User: What is the starting design, and how does it sit on its target?

Target, the regulatory protein RecX from Erysipelotrichaceae: MDQRSRNRAACRKKLIVALVKRGFPAEFGQVIADQLGTEMTMKRMISYLHHDGVYSAEEIVDEMLAILAERDSWQRKHIAEYNNRKYNDLLNFGLGSEDEDEQ

Starting antibody Fv: VH: EVKLVESGGGLVAPGGSLKLSCAASGFTIGDSRMSWVRQTPEKRLEWVAYIRPMRDKGYYPDTVKGRFTISRDNAKNTLYLQMSSLKSEDTAIYYCIREENNNAYWGQGTTLTVSS VL: DVLMTQTPLSLPVSLGDQASISCRSSQTLQLGNGNNLLEWYLQKPGQSPKLLIYRASNRASGVPDRFSGSGSGTDFTLKISRVEAEDLGVYYCFQDYSSPRTFGGGTKLEIK

Co-folded model of the target and the binder:
């Protein structure tokens, strides 16, 4: 198991424990972690769960969906910026871009 | 210093609408969990809305769901409560609250009276 | 909805007395991590409510140590070891465990 996979697995476990500590079934925590899928999105949910106070399964799902929507918006912006740079390179140099496609 | 100043209360006929404002200073309203709680003439306290940090979705009890909308304007550092289809039982002092894990900051309240 | 029942409704005291106020919830307020999402507020005459106790037993900033909260699950108690004039007013318990968030009906602490 490489370092990225170990980091994701550790983060997944941490998120499930945080949700269990708030009184949710472990199975609910597994679904939330699997839907988030990445260390970055799971860390954001863990940070959200540091707040005390009212929460429900609806609120947890709402926050998960908001985190995913923000990630998707960032990805669209990044793809748009890459495509603009690639187009500008073609206009300026007359050749295809050698730049790495970054997501 | 944290300050919360509610305004916009008044006398409204049943079925009417009114928008309350809560001007915040000493903190960034968009970063905070914010809520509205009302106090009836009988001195009962009732939660009516809250909004999560950095999110737009409000949460409500069934008694006001569909009639009240919590929102904020981060540029004006102001929290709102839009109320519609008002009933006599909505008569109360309305408090704006900044919630933290270890503390809660309440404004002084603004009074809504719903009467024919 | 979680029903929050406070007793007594009115508590007459002499200054210097110990006071004890009860709050009972219709369901547990205890999370899996052990925290009880129960708060106590004091509303002094002519003022807005102010937080005294959070998570059942922790004093908010600036609250004197004569105030103490205890209990877990469904039964909670606020104690004032020596009542002072500034402690008079209405005490409310509040649960932040389940939506809708609900308050108790209040306990008025007043001079005999």
């Amino acid at each position: 198991m490489d370092q990225r996979s170990r980091n994701r697995a550790a983060c997944r476990k941490k998120l499930i424990v945080a949700l269990v500590k708030r009184g949710f079934p472990a199975e609910f925590g597994q679904v939330i972690a699997d839907q988030l899928g990445t260390e970055m999105t799971m860390k954001r949910m863990i940070s959200y769960l540091h707040h005390d106070g009212v929460y429900s399964a609806e609120e947890i799902v709402d926050e998960m969906l908001a985190i995913l929507a923000e990630r998707d918006s960032w990805q669209r912006k990044h793809i748009a910026e890459y495509n603009n740079r690639k187009y500008n390179d073609l206009l300026n140099f007359g050749l295809g871009s050698e730049d790495e496609d970054e997501q | 210093e944290v300050k919360l100043v509610e305004s916009g209360g008044g006398l409204v006929a049943p079925g009417g609408s009114l928008k309350l404002s809560c001007a915040a200073s000493g903190f960034t309203i968009g970063d905070s969990r914010m809520s509205w709680v009302r106090q009836t003439p009988e001195k009962r306290l009732e939660w009516v809305a809250y909004i999560r940090p950095m999110r737009d979705k409000g949460y409500y009890p069934d008694t006001v769901k569909g009639r009240f909308t919590i929102s904020r304007d981060n540029a004006k550092n102001t929290l709102y409560l839009q109320m519609s289809s008002l009933k006599s039982e909505d008569t109360a002092i309305y408090y704006c609250i900044r919630e933290e894990n270890n503390n809660a900051y309440w404004g002084q309240g603004t009074t809504l009276t719903v009467s024919s | 909805d979680v029903l929050m029942t406070q007793t007594p409704l009115s508590l007459p005291v002499s200054l210097g007395d110990q006071a004890s106020i009860s709050c009972r919830s219709s369901q547990t307020l205890q999370l899996g991590n052990g925290n009880n999402l129960l708060e106590w507020y004091l509303q002094k005459p002519g003022q807005s409510p102010k937080l005294l106790i959070y998570r059942a037993s922790n004093r908010a900033s600036g609250v004197p140590d004569r105030f103490s909260g205890s209990g877990s699950g469904t039964d909670f108690t606020l104690k004032i070891s020596r009542v002072e004039a500034e402690d008079l007013g209405v005490y409310y318990c509040f649960q932040d465990y389940s939506s809708p968030r609900t308050f108790g009906g209040g306990t008025k602490l007043e001079i005999k």

Reply: All structures and binding outcomes here are computed, not measured. Numbering runs sequentially along each chain.

The heavy chain's CDR-H2 loop lies against an acidic, helical stretch of the target. Heavy Arg52 forms a salt bridge with Glu63, Arg55 with Glu63 and Glu70, and Lys57 with Glu58 and Asp62. Heavy Tyr50 and Tyr59 hydrogen-bond to Glu59 and Asp62, respectively. At a nearby target loop, heavy Arg33 bonds to the Val54 backbone and heavy Asn101 rests against Asp52.

User: What impact does changing heavy asparagine 101 to serine have on binding strength?

Reply: Predicted strength is essentially unaffected, so the starting design remains the incumbent. This CDR-H3 residue trades contact with target Asp52 for contact with Gly53. A smaller polar side chain apparently serves as well.

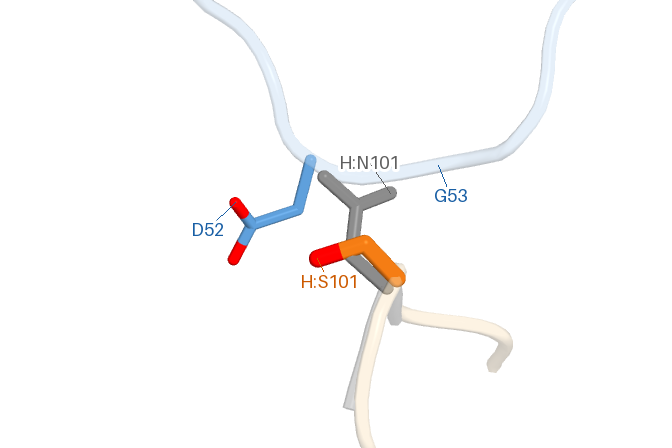
Heavy asparagine 101 to serine near target Asp52 and Gly53, with the old side chain overlaid in gray, the new one orange and target residues blue. In every panel, a dashed line is a polar contact in that particular model; only those that persist from model to model count as bonds in the text.

User: Does heavy asparagine 101 to glutamine improve binding, or is it a liability?

Reply: Neither; it is predicted to be neutral and is not kept. The longer amide leaves target Asp52 and only grazes Arg22, Gly53 and Val54. Heavy Pro53 gains packing on Tyr48, while heavy Tyr59 moves its packing from Glu59 to Asp62.

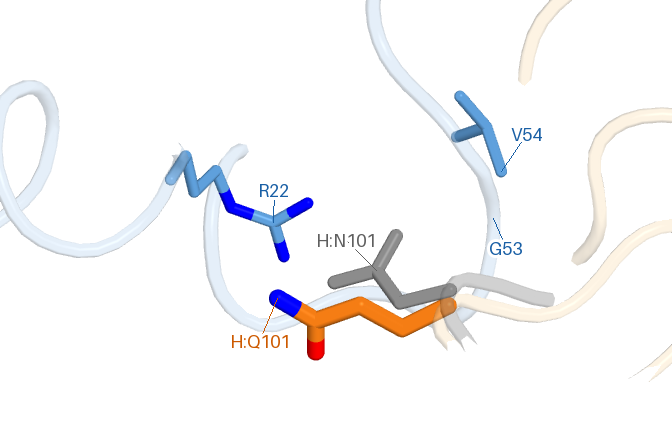
Heavy asparagine 101 to glutamine, overlaid near target Arg22, Gly53 and Val54.

User: Is the design a worse binder than the incumbent after heavy arginine 55 to leucine?

Reply: Yes, it is predicted to bind far worse. Arginine bridges target Glu63 and Glu70 and packs against Ala66, despite the like-charged Arg44 nearby. Leucine cannot form salt bridges, which probably explains why no reliable pose emerges.

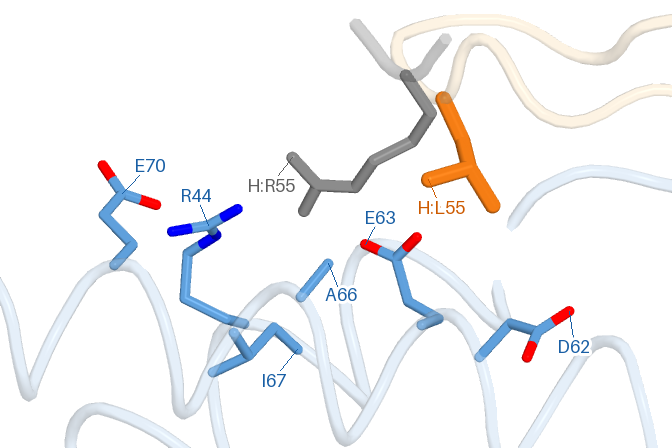
Heavy arginine 55 to leucine among target Arg44, Glu63, Ala66 and Glu70.

User: How does heavy arginine 55 to asparagine affect binding strength?

Reply: Predicted strength decreases sharply, and the placement becomes uncertain. Asparagine can hydrogen-bond, but it is short and neutral, so polarity alone seems a poor substitute for a charge reaching both target glutamates.

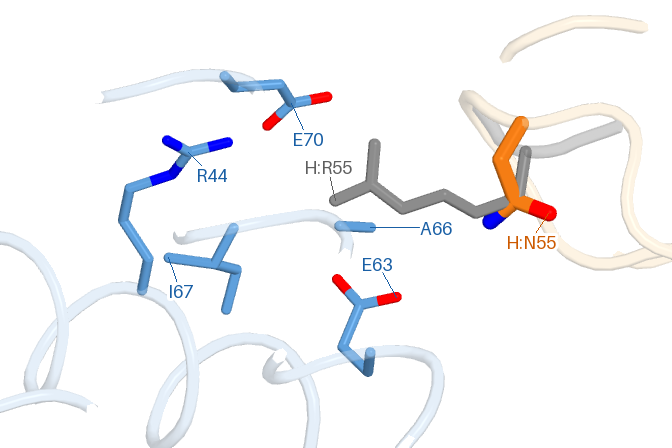
Heavy arginine 55 to asparagine, laid onto the incumbent's pose near target Glu63 and Glu70.

User: Is heavy lysine 57 to tyrosine an improvement or a liability?

Reply: It is a predicted liability. The CDR-H2 lysine pairs with target Glu58 and Asp62, whereas the tyrosine variant has no dependable pose. An aromatic ring and hydroxyl presumably cannot replace that charge attraction.

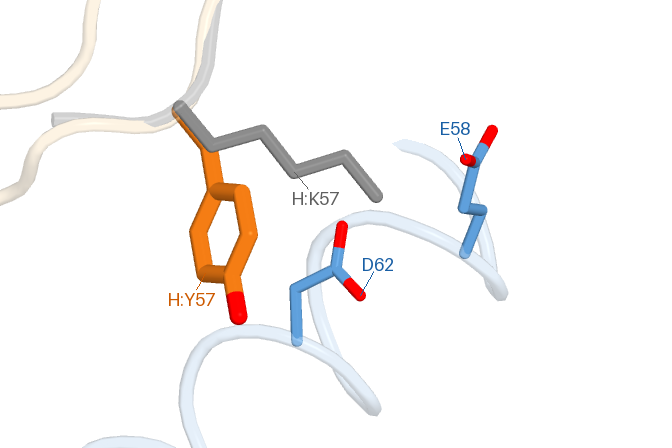
Heavy lysine 57 to tyrosine, laid onto the incumbent's pose beside target Glu58 and Asp62.

User: Does light asparagine 33 to glutamine leave a worse binder than the incumbent?

Reply: No, it is expected to bind about the same, and the incumbent stays. The CDR-L1 asparagine only brushes target Lys21, and glutamine has no lasting contact. The pose shifts, and the gains and losses may cancel. Light Leu31 gains packing on Phe24 and heavy Pro53 on Tyr48, while heavy Tyr59 leaves Glu59 to pack on Asp62 in place of heavy Lys57.

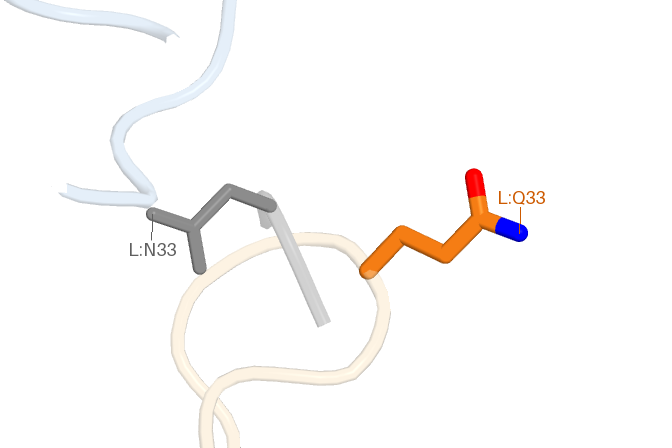
Light asparagine 33 to glutamine, overlaid, with no target residue close enough to draw.

User: What does heavy arginine 55 to histidine do to binding strength?

Reply: Predicted strength decreases, and the pose is unresolved. Histidine is shorter and mostly uncharged at neutral pH, so it probably cannot sustain the bridges to target Glu63 and Glu70.

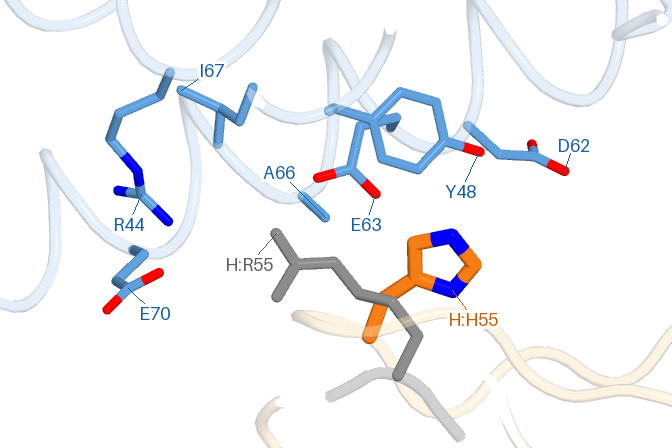
Heavy arginine 55 to histidine near target Tyr48, Glu63 and Glu70.

User: Does heavy arginine 55 to lysine help binding or hurt it?

Reply: Neither; the prediction is about level, and arginine stays. Lysine keeps the bridge to target Glu63 and packs on Tyr48, but gives up Glu70 and Ala66. As the pose shifts, heavy Arg52 switches its bridge from Glu63 to Glu59 and packs on Tyr55, and heavy Lys65 pairs with Glu58. Heavy Arg33 loses its bond to Val54, and heavy Asn101 leaves Asp52. Positive charge on a long side chain appears to matter more than the exact partners.

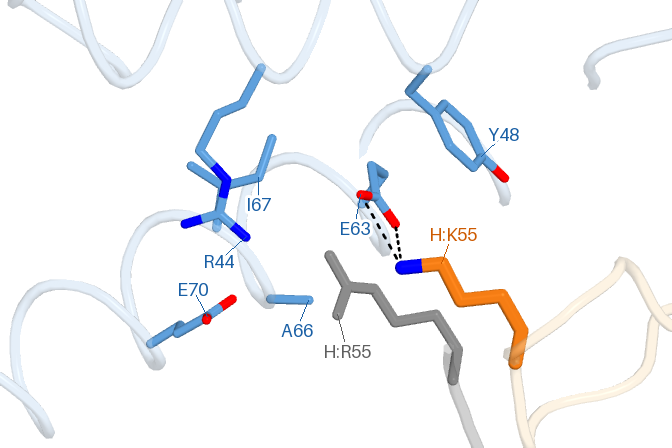
Heavy arginine 55 to lysine near target Tyr48, Glu63 and Glu70.

User: Is binding worse than the incumbent's with heavy arginine 55 to tryptophan?

Reply: Yes, far worse in the prediction, with no trustworthy pose. Tryptophan offers plenty of surface for packing, but bulk apparently does not compensate for leaving target Glu63 and Glu70 without this positive partner.

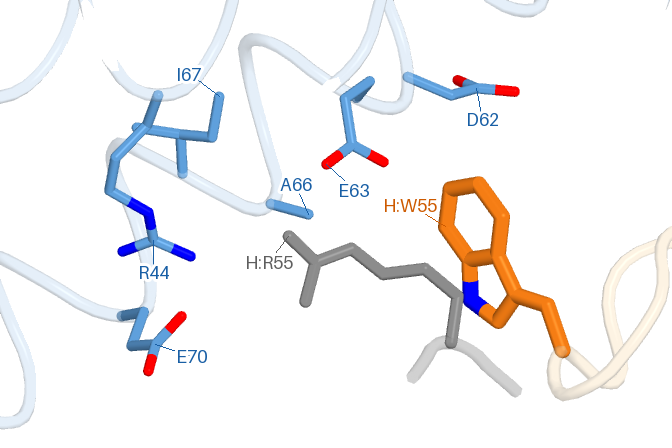
Heavy arginine 55 to tryptophan near target Glu63, Ala66 and Glu70.

User: What is the impact of heavy lysine 57 to histidine?

Reply: Predicted binding strength decreases, and the antibody cannot be placed with confidence. Like tyrosine, histidine lacks lysine's flexible reach and dependable charge, which likely matter beside target Glu58 and Asp62.

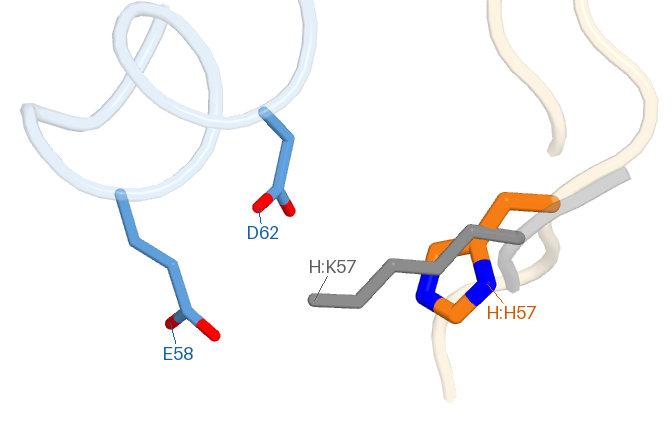
Heavy lysine 57 to histidine beside target Glu58 and Asp62.

User: Does light serine 99 to asparagine improve binding, or is it a liability?

Reply: It improves predicted binding, and this variant becomes the incumbent. Neither side chain holds a steady target contact from this CDR-L3 position, so the contacts do not explain the gain.

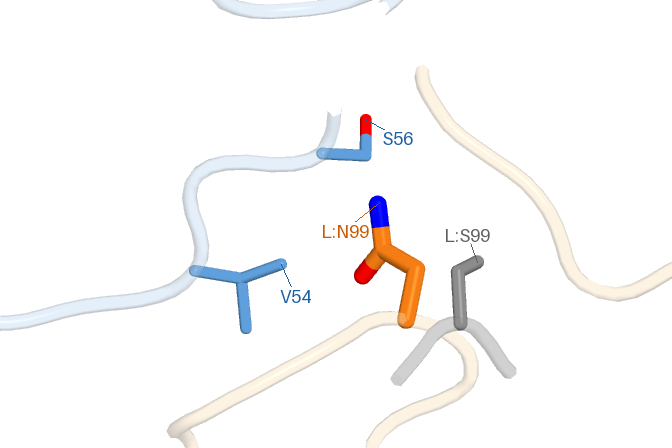
Light serine 99 to asparagine near target Val54 and Ser56.

User: Is the design worse than the new incumbent after light leucine 31 to aspartate?

Reply: Yes, it is predicted to bind far worse, with no reliable pose. The CDR-L1 leucine only skims target Arg22, too little to explain such a loss. Aspartate might seem a natural partner for that arginine, but it removes a hydrophobic side chain and adds negative charge near target Asp52, either of which could be costly.

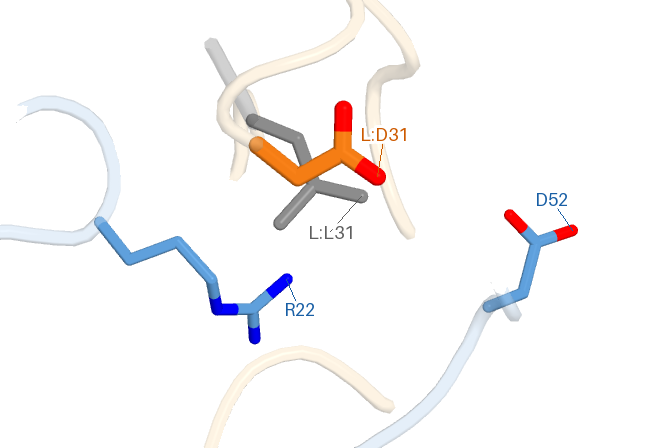
Light leucine 31 to aspartate, laid onto the incumbent's pose near target Arg22 and Asp52.

User: How does binding strength respond to heavy arginine 55 to glycine?

Reply: It is predicted to decrease, and the pose is uncertain. Removing the side chain forfeits the bridges to target Glu63 and Glu70 and the packing on Ala66. Small or large, every uncharged replacement so far falls short, which points to charge.

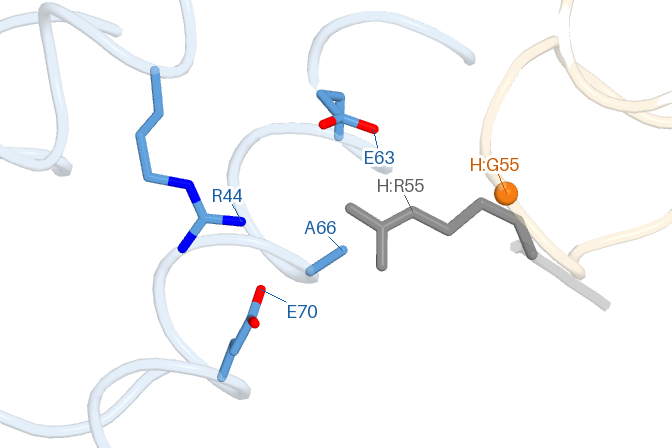
Heavy arginine 55 to glycine near target Arg44, Glu63, Ala66 and Glu70.

User: Is light leucine 31 to isoleucine a benefit or a liability?

Reply: It is a liability in the prediction, leaving no convincing pose. Isoleucine is similarly hydrophobic but branches closer to the backbone. Since aspartate also loses ground, leucine's particular shape may matter, perhaps for the loop's conformation; its faint contact with target Arg22 does not settle this.

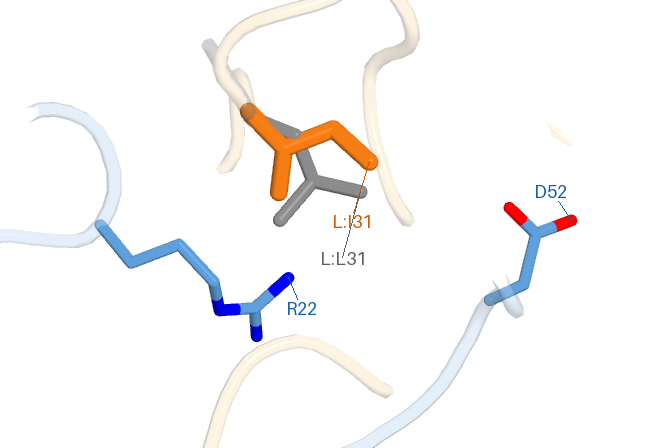
Light leucine 31 to isoleucine, laid onto the incumbent's pose near target Arg22 and Asp52.

User: Does light aspartate 96 to glutamine make a worse binder than the incumbent?

Reply: No, it is predicted to bind better, and the change joins light Asn99 in the incumbent. The CDR-L3 aspartate hardly reaches target Val54, while glutamine packs against it. Heavy Pro53 also gains packing on Tyr48, and the heavy Asn101 backbone bonds to Asp52. A longer, neutral side chain plausibly suits valine better, and shedding negative charge may help on this acidic surface.

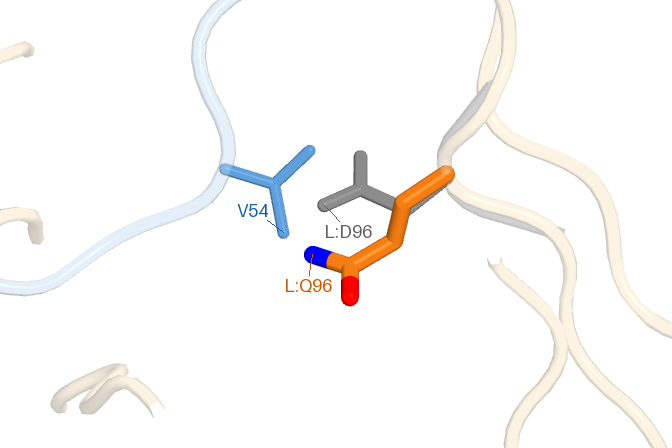
Light aspartate 96 to glutamine, overlaid beside target Val54.

User: What effect does heavy proline 53 to lysine have on binding strength?

Reply: Predicted strength decreases greatly, so proline stays. It packs against target Tyr48 and His51, with a backbone hydrogen bond to Tyr48. Lysine exchanges all this for a bond to the Asp52 backbone. Heavy Asn101 loses its backbone bond to Asp52, and heavy Glu100 moves away from that like-charged residue. Proline's compact, rigid ring probably matters more here than extra positive charge.

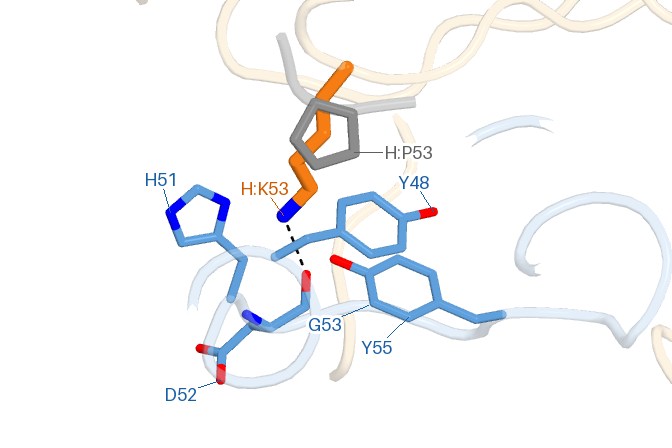
Heavy proline 53 to lysine near target Tyr48, His51 and Asp52.

User: Does light proline 100 to serine improve binding or detract from it?

Reply: It improves predicted binding and is carried forward. Neither residue makes steady target contact, but heavy Arg33 gains hydrogen bonds to Tyr55 and the Asp52 backbone, plus packing on Gly53. The effect looks indirect: relaxing CDR-L3 may let the neighboring heavy chain settle closer.

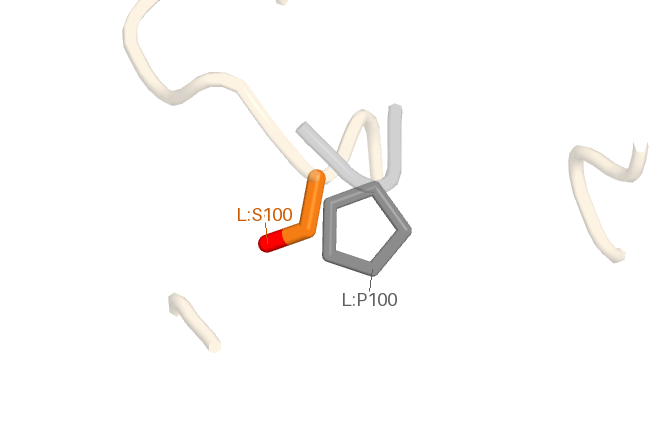
Light proline 100 to serine, with no target residue close enough to draw.

User: Which design comes out best overall?

Reply: The one combining light serine 99 to asparagine, aspartate 96 to glutamine and proline 100 to serine. It is predicted to bind far better than the start, with a confidently modelled interface. Light Asn99 now hydrogen-bonds to target Ser56 and Glu58, contacts not evident when it first appears.

Final design: VH: EVKLVESGGGLVAPGGSLKLSCAASGFTIGDSRMSWVRQTPEKRLEWVAYIRPMRDKGYYPDTVKGRFTISRDNAKNTLYLQMSSLKSEDTAIYYCIREENNNAYWGQGTTLTVSS VL: DVLMTQTPLSLPVSLGDQASISCRSSQTLQLGNGNNLLEWYLQKPGQSPKLLIYRASNRASGVPDRFSGSGSGTDFTLKISRVEAEDLGVYYCFQQYSNSRTFGGGTKLEIK

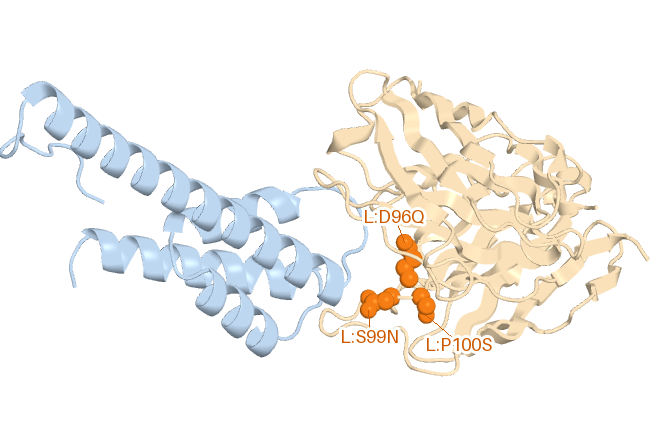
The final complex, with the target pale blue, the binder pale orange and changed side chains as orange spheres.

User: What does this target want from a binder?

Reply: The predictions favor long, positive side chains against its acidic helical face: arginine or lysine at heavy 55 for Glu63, and lysine at heavy 57 for Asp62. Heavy Arg33, Tyr50, Arg52 and Tyr59 supply further polar contacts, though no trial changes them. Proline suits heavy 53 against target Tyr48 and His51, while heavy 101 tolerates asparagine, serine or glutamine.

On the light chain, they favor leucine at 31 and neutral polar residues in CDR-L3: Gln96 against target Val54, Asn99 by Ser56 and Glu58, and Ser100 as a likely indirect support. They argue against uncharged replacements at heavy 55 or 57, lysine at heavy 53, aspartate or isoleucine at light 31, and retaining aspartate at light 96.